Client: My target is UPF0125 protein A9E74_00569 from Pseudomonadota: MEPVNAKLITVEIAYALPDEQVILSLEVPDNTTVEQAVKRSGILERYPQINIEKDKVGIFGKICKMDATLSHKDRIEIYRPLIADPKESRRQKAEMEKKNKTAEAAND

The starting minibinder is: QKEEEEAEEIIEEGVKELIKKYPKMSALAVLNQFYNDYPELAKEHPDEVARIFKRYFGDDEVEEAFEAIEEFFN

Here is the predicted structure of the unmutated complex.
């Protein structure tokens, strides 16, 4: 009786938080999908803000579908949605305008 | 002149800090974070952001990252 020879691959799951980079490594069968690897890693339980139905994922910076299959040493990245925060945009603009007003005050 | 130098300096310092914080992540992942940290600079200075990113990532990788942002993250 031959042992089960499922080929295991090593994959990583990366998630960038404001304060830290989180990288989880796991071994999965070579027919594992991105969704299966993300769910098996425990990252969804650790970071409940991740919405697997809406957030984009990619492999080495290329967007992929959740049912994409994986290769050995693939790194899955989970991307955060873009933040449309007008308060933060205004803060950056106000700081640039403050510096411009300093230069223009010498002109007035 | 002075504004142009200040924008480039802010962009590059932001990119350096993100790369230091996320040393194993792709250009797309870092660019995604840059858009969230500096949304106005990313929208108003996309060519300068791309030029600075190409100092730290491959040219093709950066171009693919910008295309992905435009196609999938609007």
């Amino acid at each position: 009786m031959e042992p089960v020879n499922a080929k295991l691959i090593t994959v990583e799951i990366a998630y960038a938080l404001p304060d830290e980079q989180v990288i989880l490594s796991l071994e999965v069968p070579d027919n594992t999908t991105v969704e299966q690897a993300v769910k098996r890693s425990g990252i969804l339980e650790r970071y409940p803000q991740i919405n697997i139905e809406k957030d984009k994922v990619g492999i080495f910076g290329k967007i992929c579908k959740m049912d994409a299959t994986l290769s050995h040493k693939d790194r899955i990245e989970i991307y955060r949605p873009l933040i449309a925060d007008p308060k933060e945009s205004r803060r950056q603009k106000a700081e640039m305008e403050k510096k411009n007003k300093t230069a223009e005050a010498a002109n007035d | 002149q002075k504004e142009e130098e200040e924008a480039e300096e802010i962009i590059e310092e932001g990119v350096k800090e993100l790369i230091k914080k996320y040393p194993k992540m792709s250009a797309l992942a870092v660019l995604n974070q840059f858009y969230n940290d500096y949304p106005e600079l990313a929208k108003e200075h996309p060519d300068e952001v791309a030029r600075i990113f190409k100092r730290y990532f491959g040219d093709d990788e950066v171009e693919e990252a910008f295309e992905a942002i435009e196609e999938f993250f609007n």

Consultant: Every structure and effect here comes from computational prediction, and none has been confirmed by experiment.

Client: What does E40D do? The binder's Glu40, in helix 3, rests against target Ser89.

Consultant: Predicted binding is unchanged. The shorter Asp only grazes target Arg90, so the Ser89 contact seems to matter little. The starting design remains the template, the best so far on which each mutant is built.

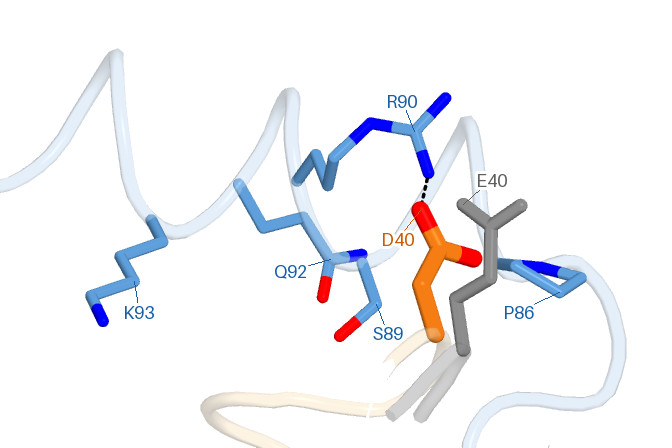
E40D near target Ser89 and Arg90, with the old side chain gray, the new one orange and target residues blue. Only one of the repeated predictions is pictured each time, with dashes for its possible hydrogen bonds; the discussion ignores those that don't recur across predictions.

Client: And F72M? Phe72, in binder helix 5, touches target Ile63.

Consultant: Predicted affinity stays level. The flexible Met reaches target Lys56 and Tyr79 as well as Ile63, but wider contact alone apparently earns nothing.

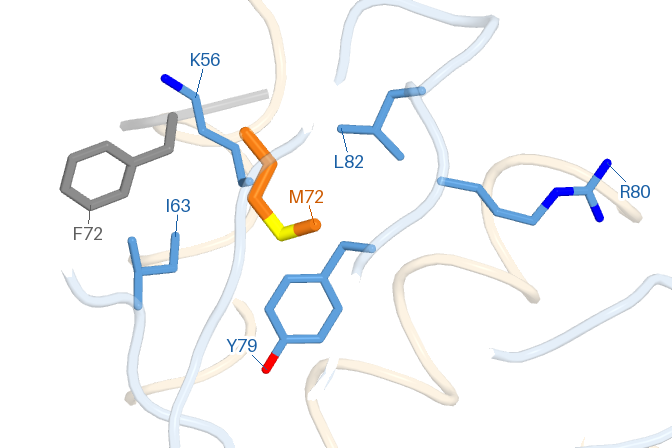
F72M beside target Lys56, Ile63 and Tyr79.

Client: What about Y38H/F72Y? The binder's loop residue Tyr38 lies against target Gln92, and Phe72 against target Ile63.

Consultant: The pair leaves predicted binding unchanged. His38 finds no lasting partner, while Tyr72 keeps Ile63, suggesting that the Gln92 contact is dispensable.

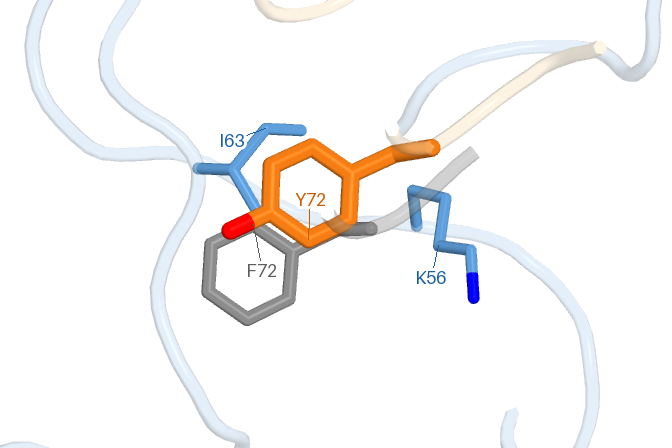
F72Y with target Lys56 and Ile63.

Client: Suppose F72Y comes with a helix 2 substitution, as N36Q/F72Y? Binder Asn36 hydrogen-bonds to the backbone of target Pro81 and Ile83, and touches Leu82 and Ile83.

Consultant: Predicted affinity is about the same, although the binder shifts position. Gln36 hydrogen-bonds to target Arg80 instead, and Tyr72 meets target Lys56 and Ile63.

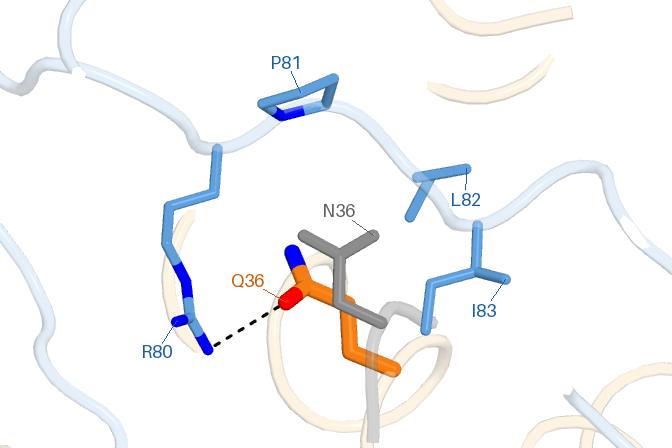
N36Q with target Arg80, Pro81, Leu82 and Ile83.

Client: And N36Q alone, replacing that same Asn?

Consultant: There is no real change in predicted binding. Gln36 bonds to target Arg80 and to the backbone of Arg80 and Pro81, probably an even trade of polar contacts.

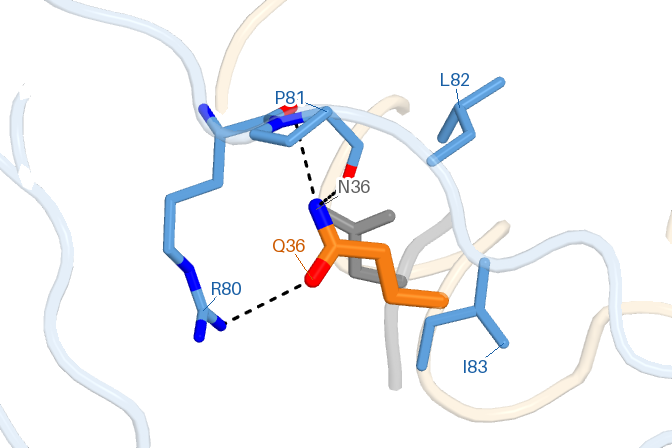
N36Q beside target Arg80 through Ile83.

Client: How about E6K? Glu6, in binder helix 1, has no regular target partner.

Consultant: Predicted binding holds steady, despite a shifted pose. Lys6 has no partner either, which may be why reversing the charge matters so little.

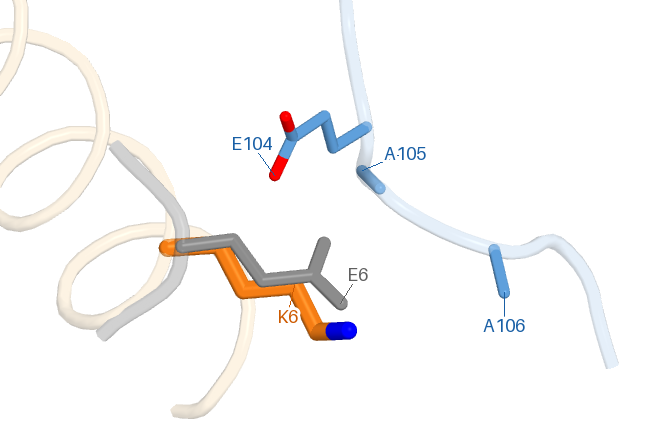
E6K with target Glu104, Ala105 and Ala106.

Client: What happens with Q33V? Gln33, in binder helix 2, hydrogen-bonds to target Arg80.

Consultant: Predicted binding is greatly improved, and this becomes the template. Val33 only brushes target Ala16 and Arg80, but binder Lys21 gains a salt bridge to target Asp19, and binder Tyr22 a hydrogen bond to the target's Pro18 backbone. A small nonpolar side chain may let that neighboring stretch settle closer.

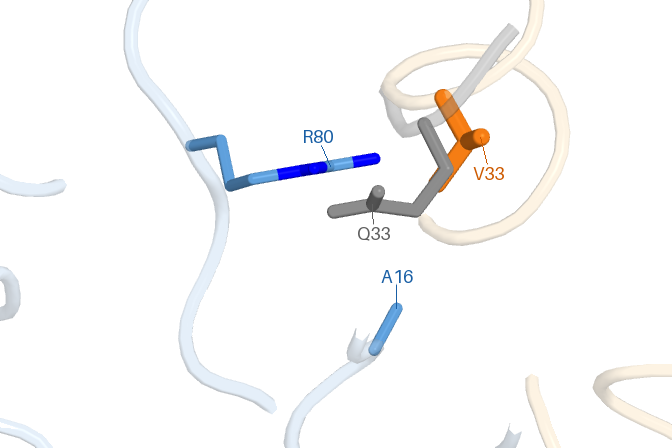
Q33V with target Ala16 and Arg80.

Client: And E40L? In this template, binder Glu40 touches target Pro86.

Consultant: Predicted affinity is no different. Leu40 lies against target Gln92 and Lys93, and its backbone bonds to Gln92. That target helix seems to accept varied contacts without rewarding them.

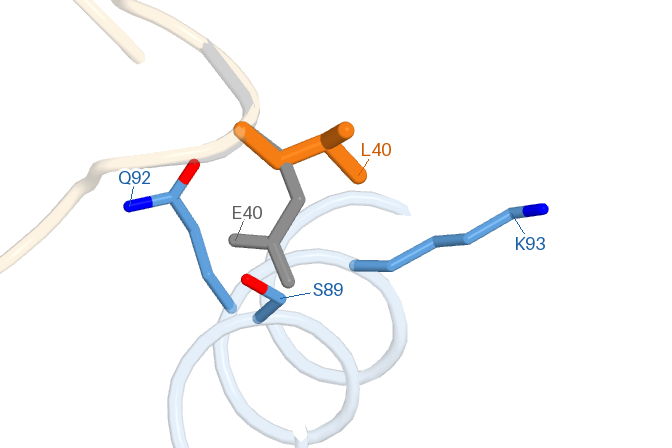
E40L near target Ser89, Gln92 and Lys93.

Client: What of E5R/N36D? Binder Glu5 has no stable contact, while Asn36 bonds to the target's Pro81 and Ile83 backbone and touches Leu82.

Consultant: Predicted binding is stronger, so both substitutions join the template. Asp36 forms a salt bridge with target Arg80, as binder Asp37 now does too, while Arg5 stays off the interface. Charge pairing is the likely reason, though neither substitution appears alone.

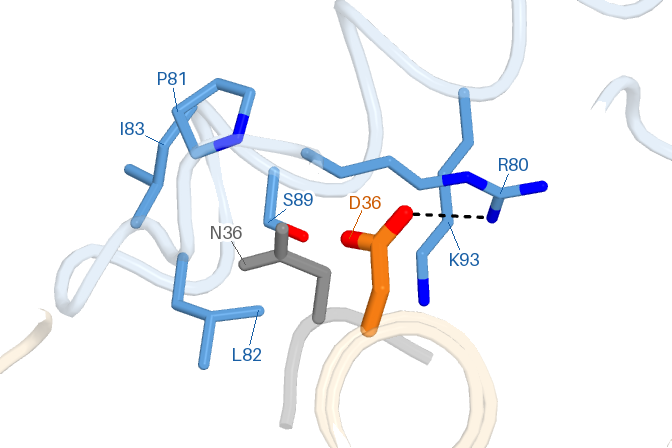
N36D with target Arg80, Leu82 and Lys93.

Client: How does N32Y/F73E fare? Binder Asn32 contacts target Tyr79 and Arg80, bonding to the Arg80 backbone. Binder Phe73 lies against target Lys56, Ile63, Tyr79 and Leu82.

Consultant: Predicted affinity is far lower. Tyr32 touches Tyr79 and Leu82 but lacks the backbone bond, and Glu73 loses steady contact altogether. A charge probably suits that largely hydrophobic patch poorly, but either substitution could be responsible.

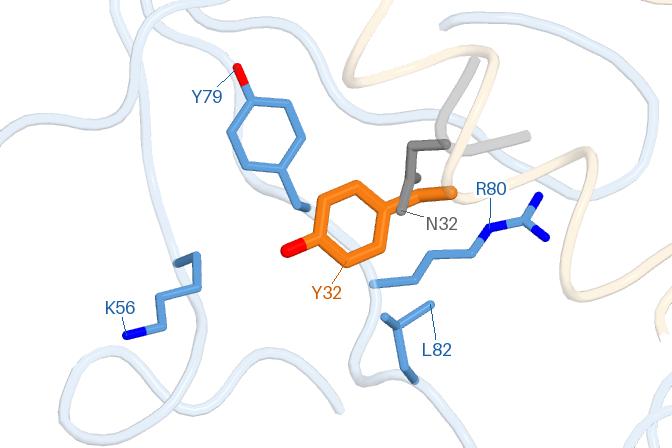
N32Y among target Lys56, Tyr79, Arg80 and Leu82.

Client: And F72L? Binder Phe72 still touches just target Ile63.

Consultant: This improves predicted binding and becomes the template. Leu72 nestles against target Lys56, Tyr79 and Leu82, with a backbone-to-backbone hydrogen bond to Leu82. It seems to fit the spot that binder Phe73 now vacates. Binder Asp37 also gains a salt bridge to target Lys93.

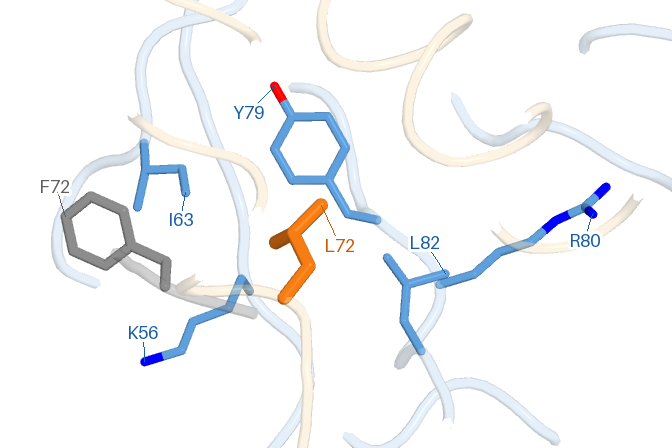
F72L among target Lys56, Ile63, Tyr79 and Leu82.

Client: What if that Leu, against target Lys56, Tyr79 and Leu82, changes through L72V?

Consultant: Predicted binding is weaker. Val72 keeps Lys56 and Leu82 but loses Tyr79 and the backbone bond, and binder Asp37 lets go of target Lys93. Val may be too short, or branched too near the backbone.

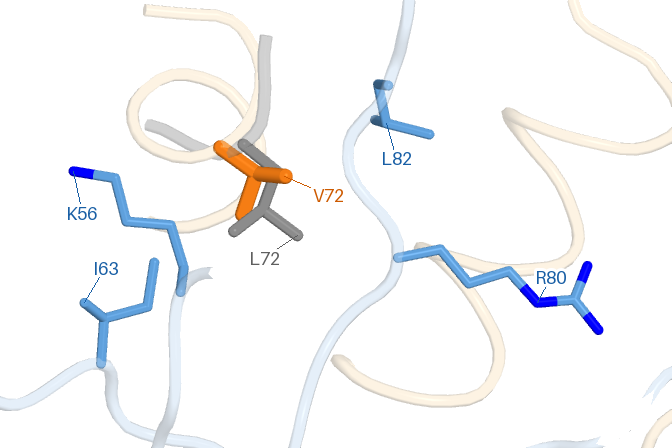
L72V with target Lys56, Ile63 and Leu82.

Client: What about V33H? Binder Val33 now rests on target Arg80.

Consultant: Predicted binding is sharply reduced. His33 hydrogen-bonds to Arg80 and touches target Ala16, but binder Lys21 and Tyr22 lose contacts along target Asp19 to Gln21. As with Gln, a larger polar residue here appears to unsettle that stretch.

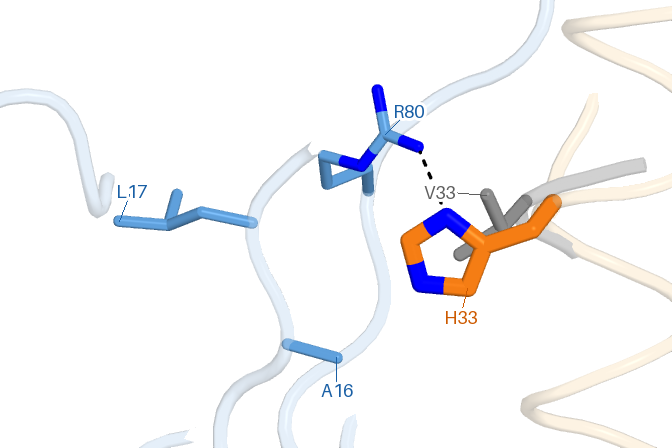
V33H with target Ala16, Leu17 and Arg80.

Client: And L72I, again replacing the Leu against target Lys56, Tyr79 and Leu82?

Consultant: Predicted affinity is lower. Ile72 touches all three plus target Ile63, yet the backbone bond and binder Asp37's bridge to target Lys93 disappear. Ile and Val both branch at the beta carbon, so shape probably matters more than hydrophobicity alone.

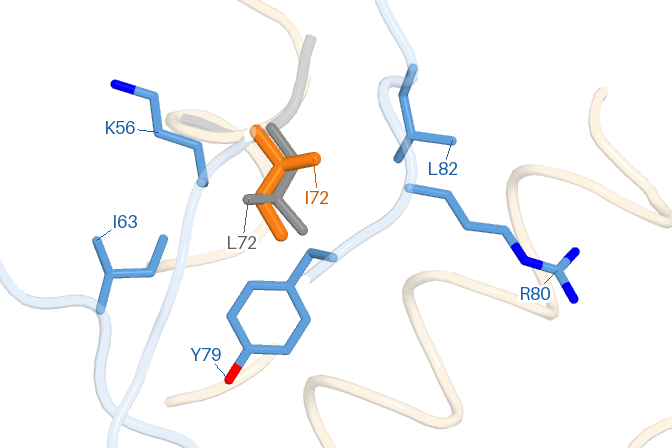
L72I among target Lys56, Ile63, Tyr79 and Leu82.

Client: What does M25F do? The binder's loop residue Met25 lies across target Ala14, Tyr15, Ala16 and Gln21.

Consultant: Predicted binding is much weaker. Phe25 keeps those partners and adds target Ile23, but binder Lys21, Tyr22 and Pro23 lose contacts with target Glu20 and Gln21. The rigid ring may pry the loop away from the target's strands.

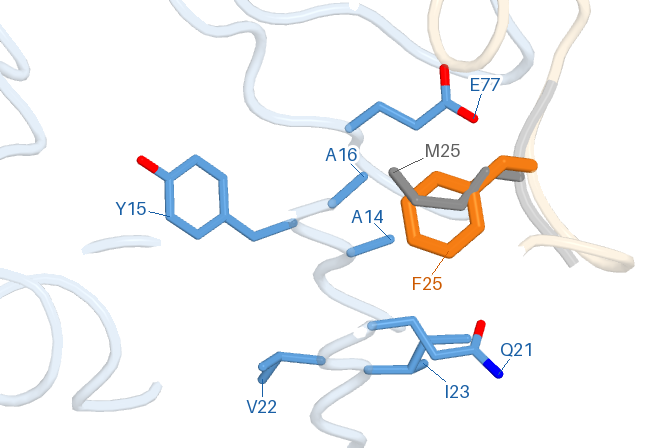
M25F with target Ala14, Tyr15, Ala16, Gln21 and Ile23.

Client: How about K24D/F73L? Binder Lys24 touches target Gln21, Ile23 and Arg75, and its backbone bonds to Gln21 and Arg75. Binder Phe73 now covers target Leu82, Ile83 and Ala84.

Consultant: Together they reduce predicted binding. Asp24 keeps the backbone bonds and adds a bond to Gln21, but no longer lies along Ile23 and Arg75. Leu73 loses Ile83. Shorter reach at either position could explain it.

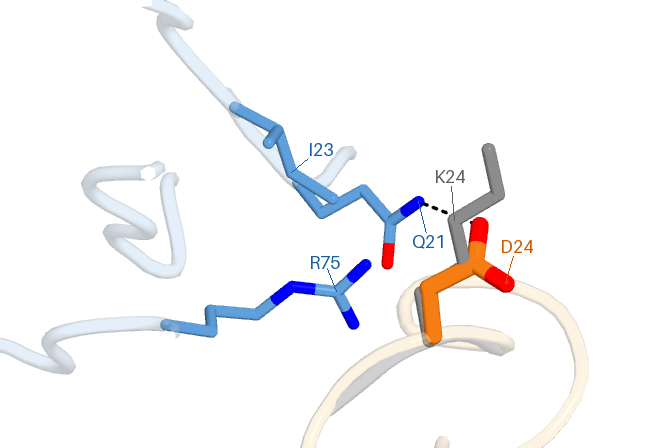
K24D with target Gln21, Ile23 and Arg75.

Client: And K21R/V33T? Binder Lys21 touches target Asp19 and bonds to the backbone of Pro18 and Gln21, while Val33 rests on target Arg80.

Consultant: Predicted affinity is much lower. Arg21 loses the Gln21 bond, and Thr33 hydrogen-bonds to Arg80 while binder Asp36 stops packing there. Thr is about Val's size, so polarity at position 33 may be unwelcome, although Arg21 could share the blame.

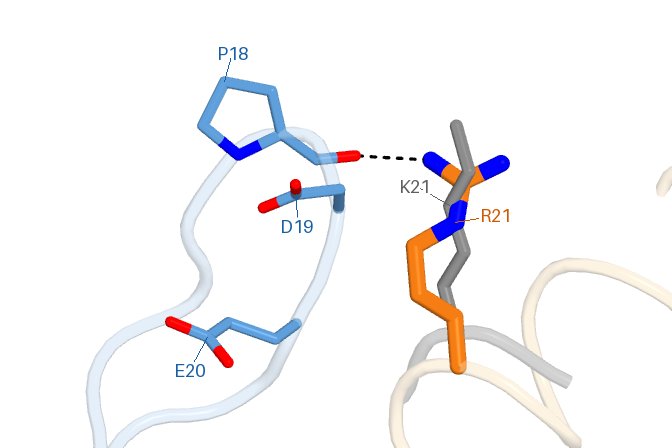
K21R with target Pro18, Asp19 and Glu20.

Client: What about K24E, at the binder Lys lying along target Gln21, Ile23 and Arg75?

Consultant: Predicted binding is essentially unchanged, so the template stays. Glu24 retains the backbone bonds and the Ile23 contact, and forms a salt bridge with Arg75. Backbone bonding, and perhaps length, seem to count more than charge.

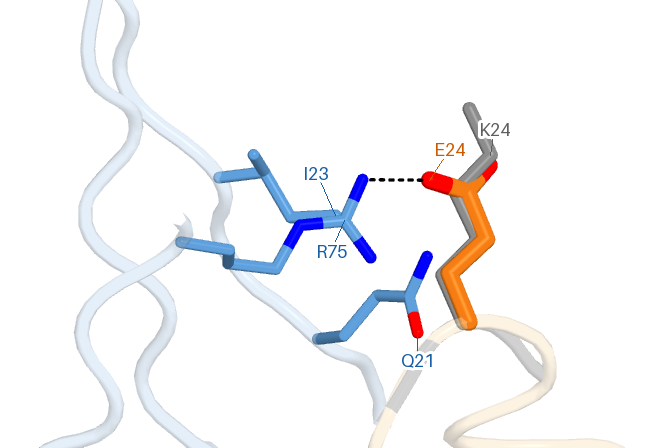
K24E beside target Gln21, Ile23 and Arg75.

Client: And Y22F/E40P? Binder Tyr22 touches target Ala16, Glu20 and Gln21, and bonds to the backbone of Leu17 and Pro18. Binder Glu40 touches target Pro86 and pairs with Arg90.

Consultant: Predicted binding is far weaker. Phe22, lacking the hydroxyl, loses both bonds, and its loop neighbors lose contacts too. Pro40 merely skims target Gln92. The earlier tolerance at position 40 points toward Tyr22, but proline could also distort helix 3.

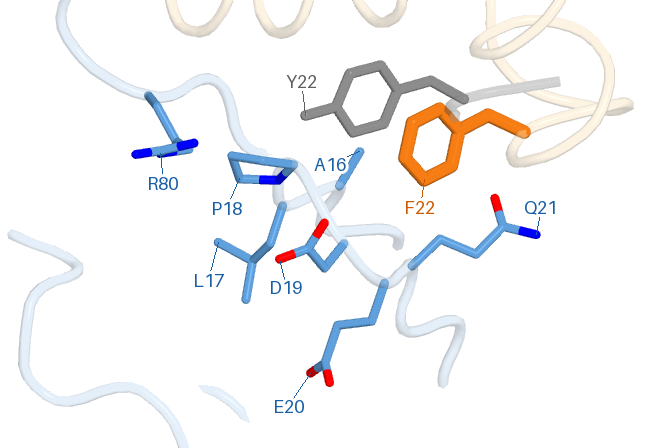
Y22F with target Ala16 through Gln21.

Client: Which design is best overall?

Consultant: The one carrying E5R/Q33V/N36D/F72L, with a confidently modelled interface and far higher predicted affinity than the start: QKEEREAEEIIEEGVKELIKKYPKMSALAVLNVFYDDYPELAKEHPDEVARIFKRYFGDDEVEEAFEAIEELFN

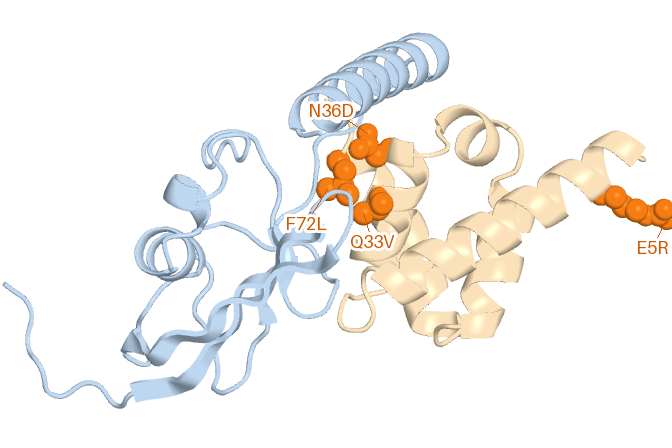
The final complex, with the target pale blue, the binder pale orange and side chains that differ from the start as orange spheres.

Client: So what does this target want from a binder?

Consultant: The predictions favor a snug binder loop, from Lys21 to Ser26, hydrogen-bonded to the target's strands and the turn at Pro18. They favor flexible Met at 25 and probably Tyr, with its hydroxyl, at 22, while 24 accepts Lys or Glu.

In binder helix 2, they favor small, nonpolar Val at 33, and probably Asn at 32 and Asp at 36 and 37, facing target Arg80 and Lys93. Leu at 72 suits target Lys56, Tyr79 and Leu82, and Phe at 73 appears worth keeping.

They argue against a ring at 25, larger polar residues at 33, beta branching at 72 and possibly a charge at 73. Substitutions at binder position 6, or Asp and Leu at 40, offer no predicted gain.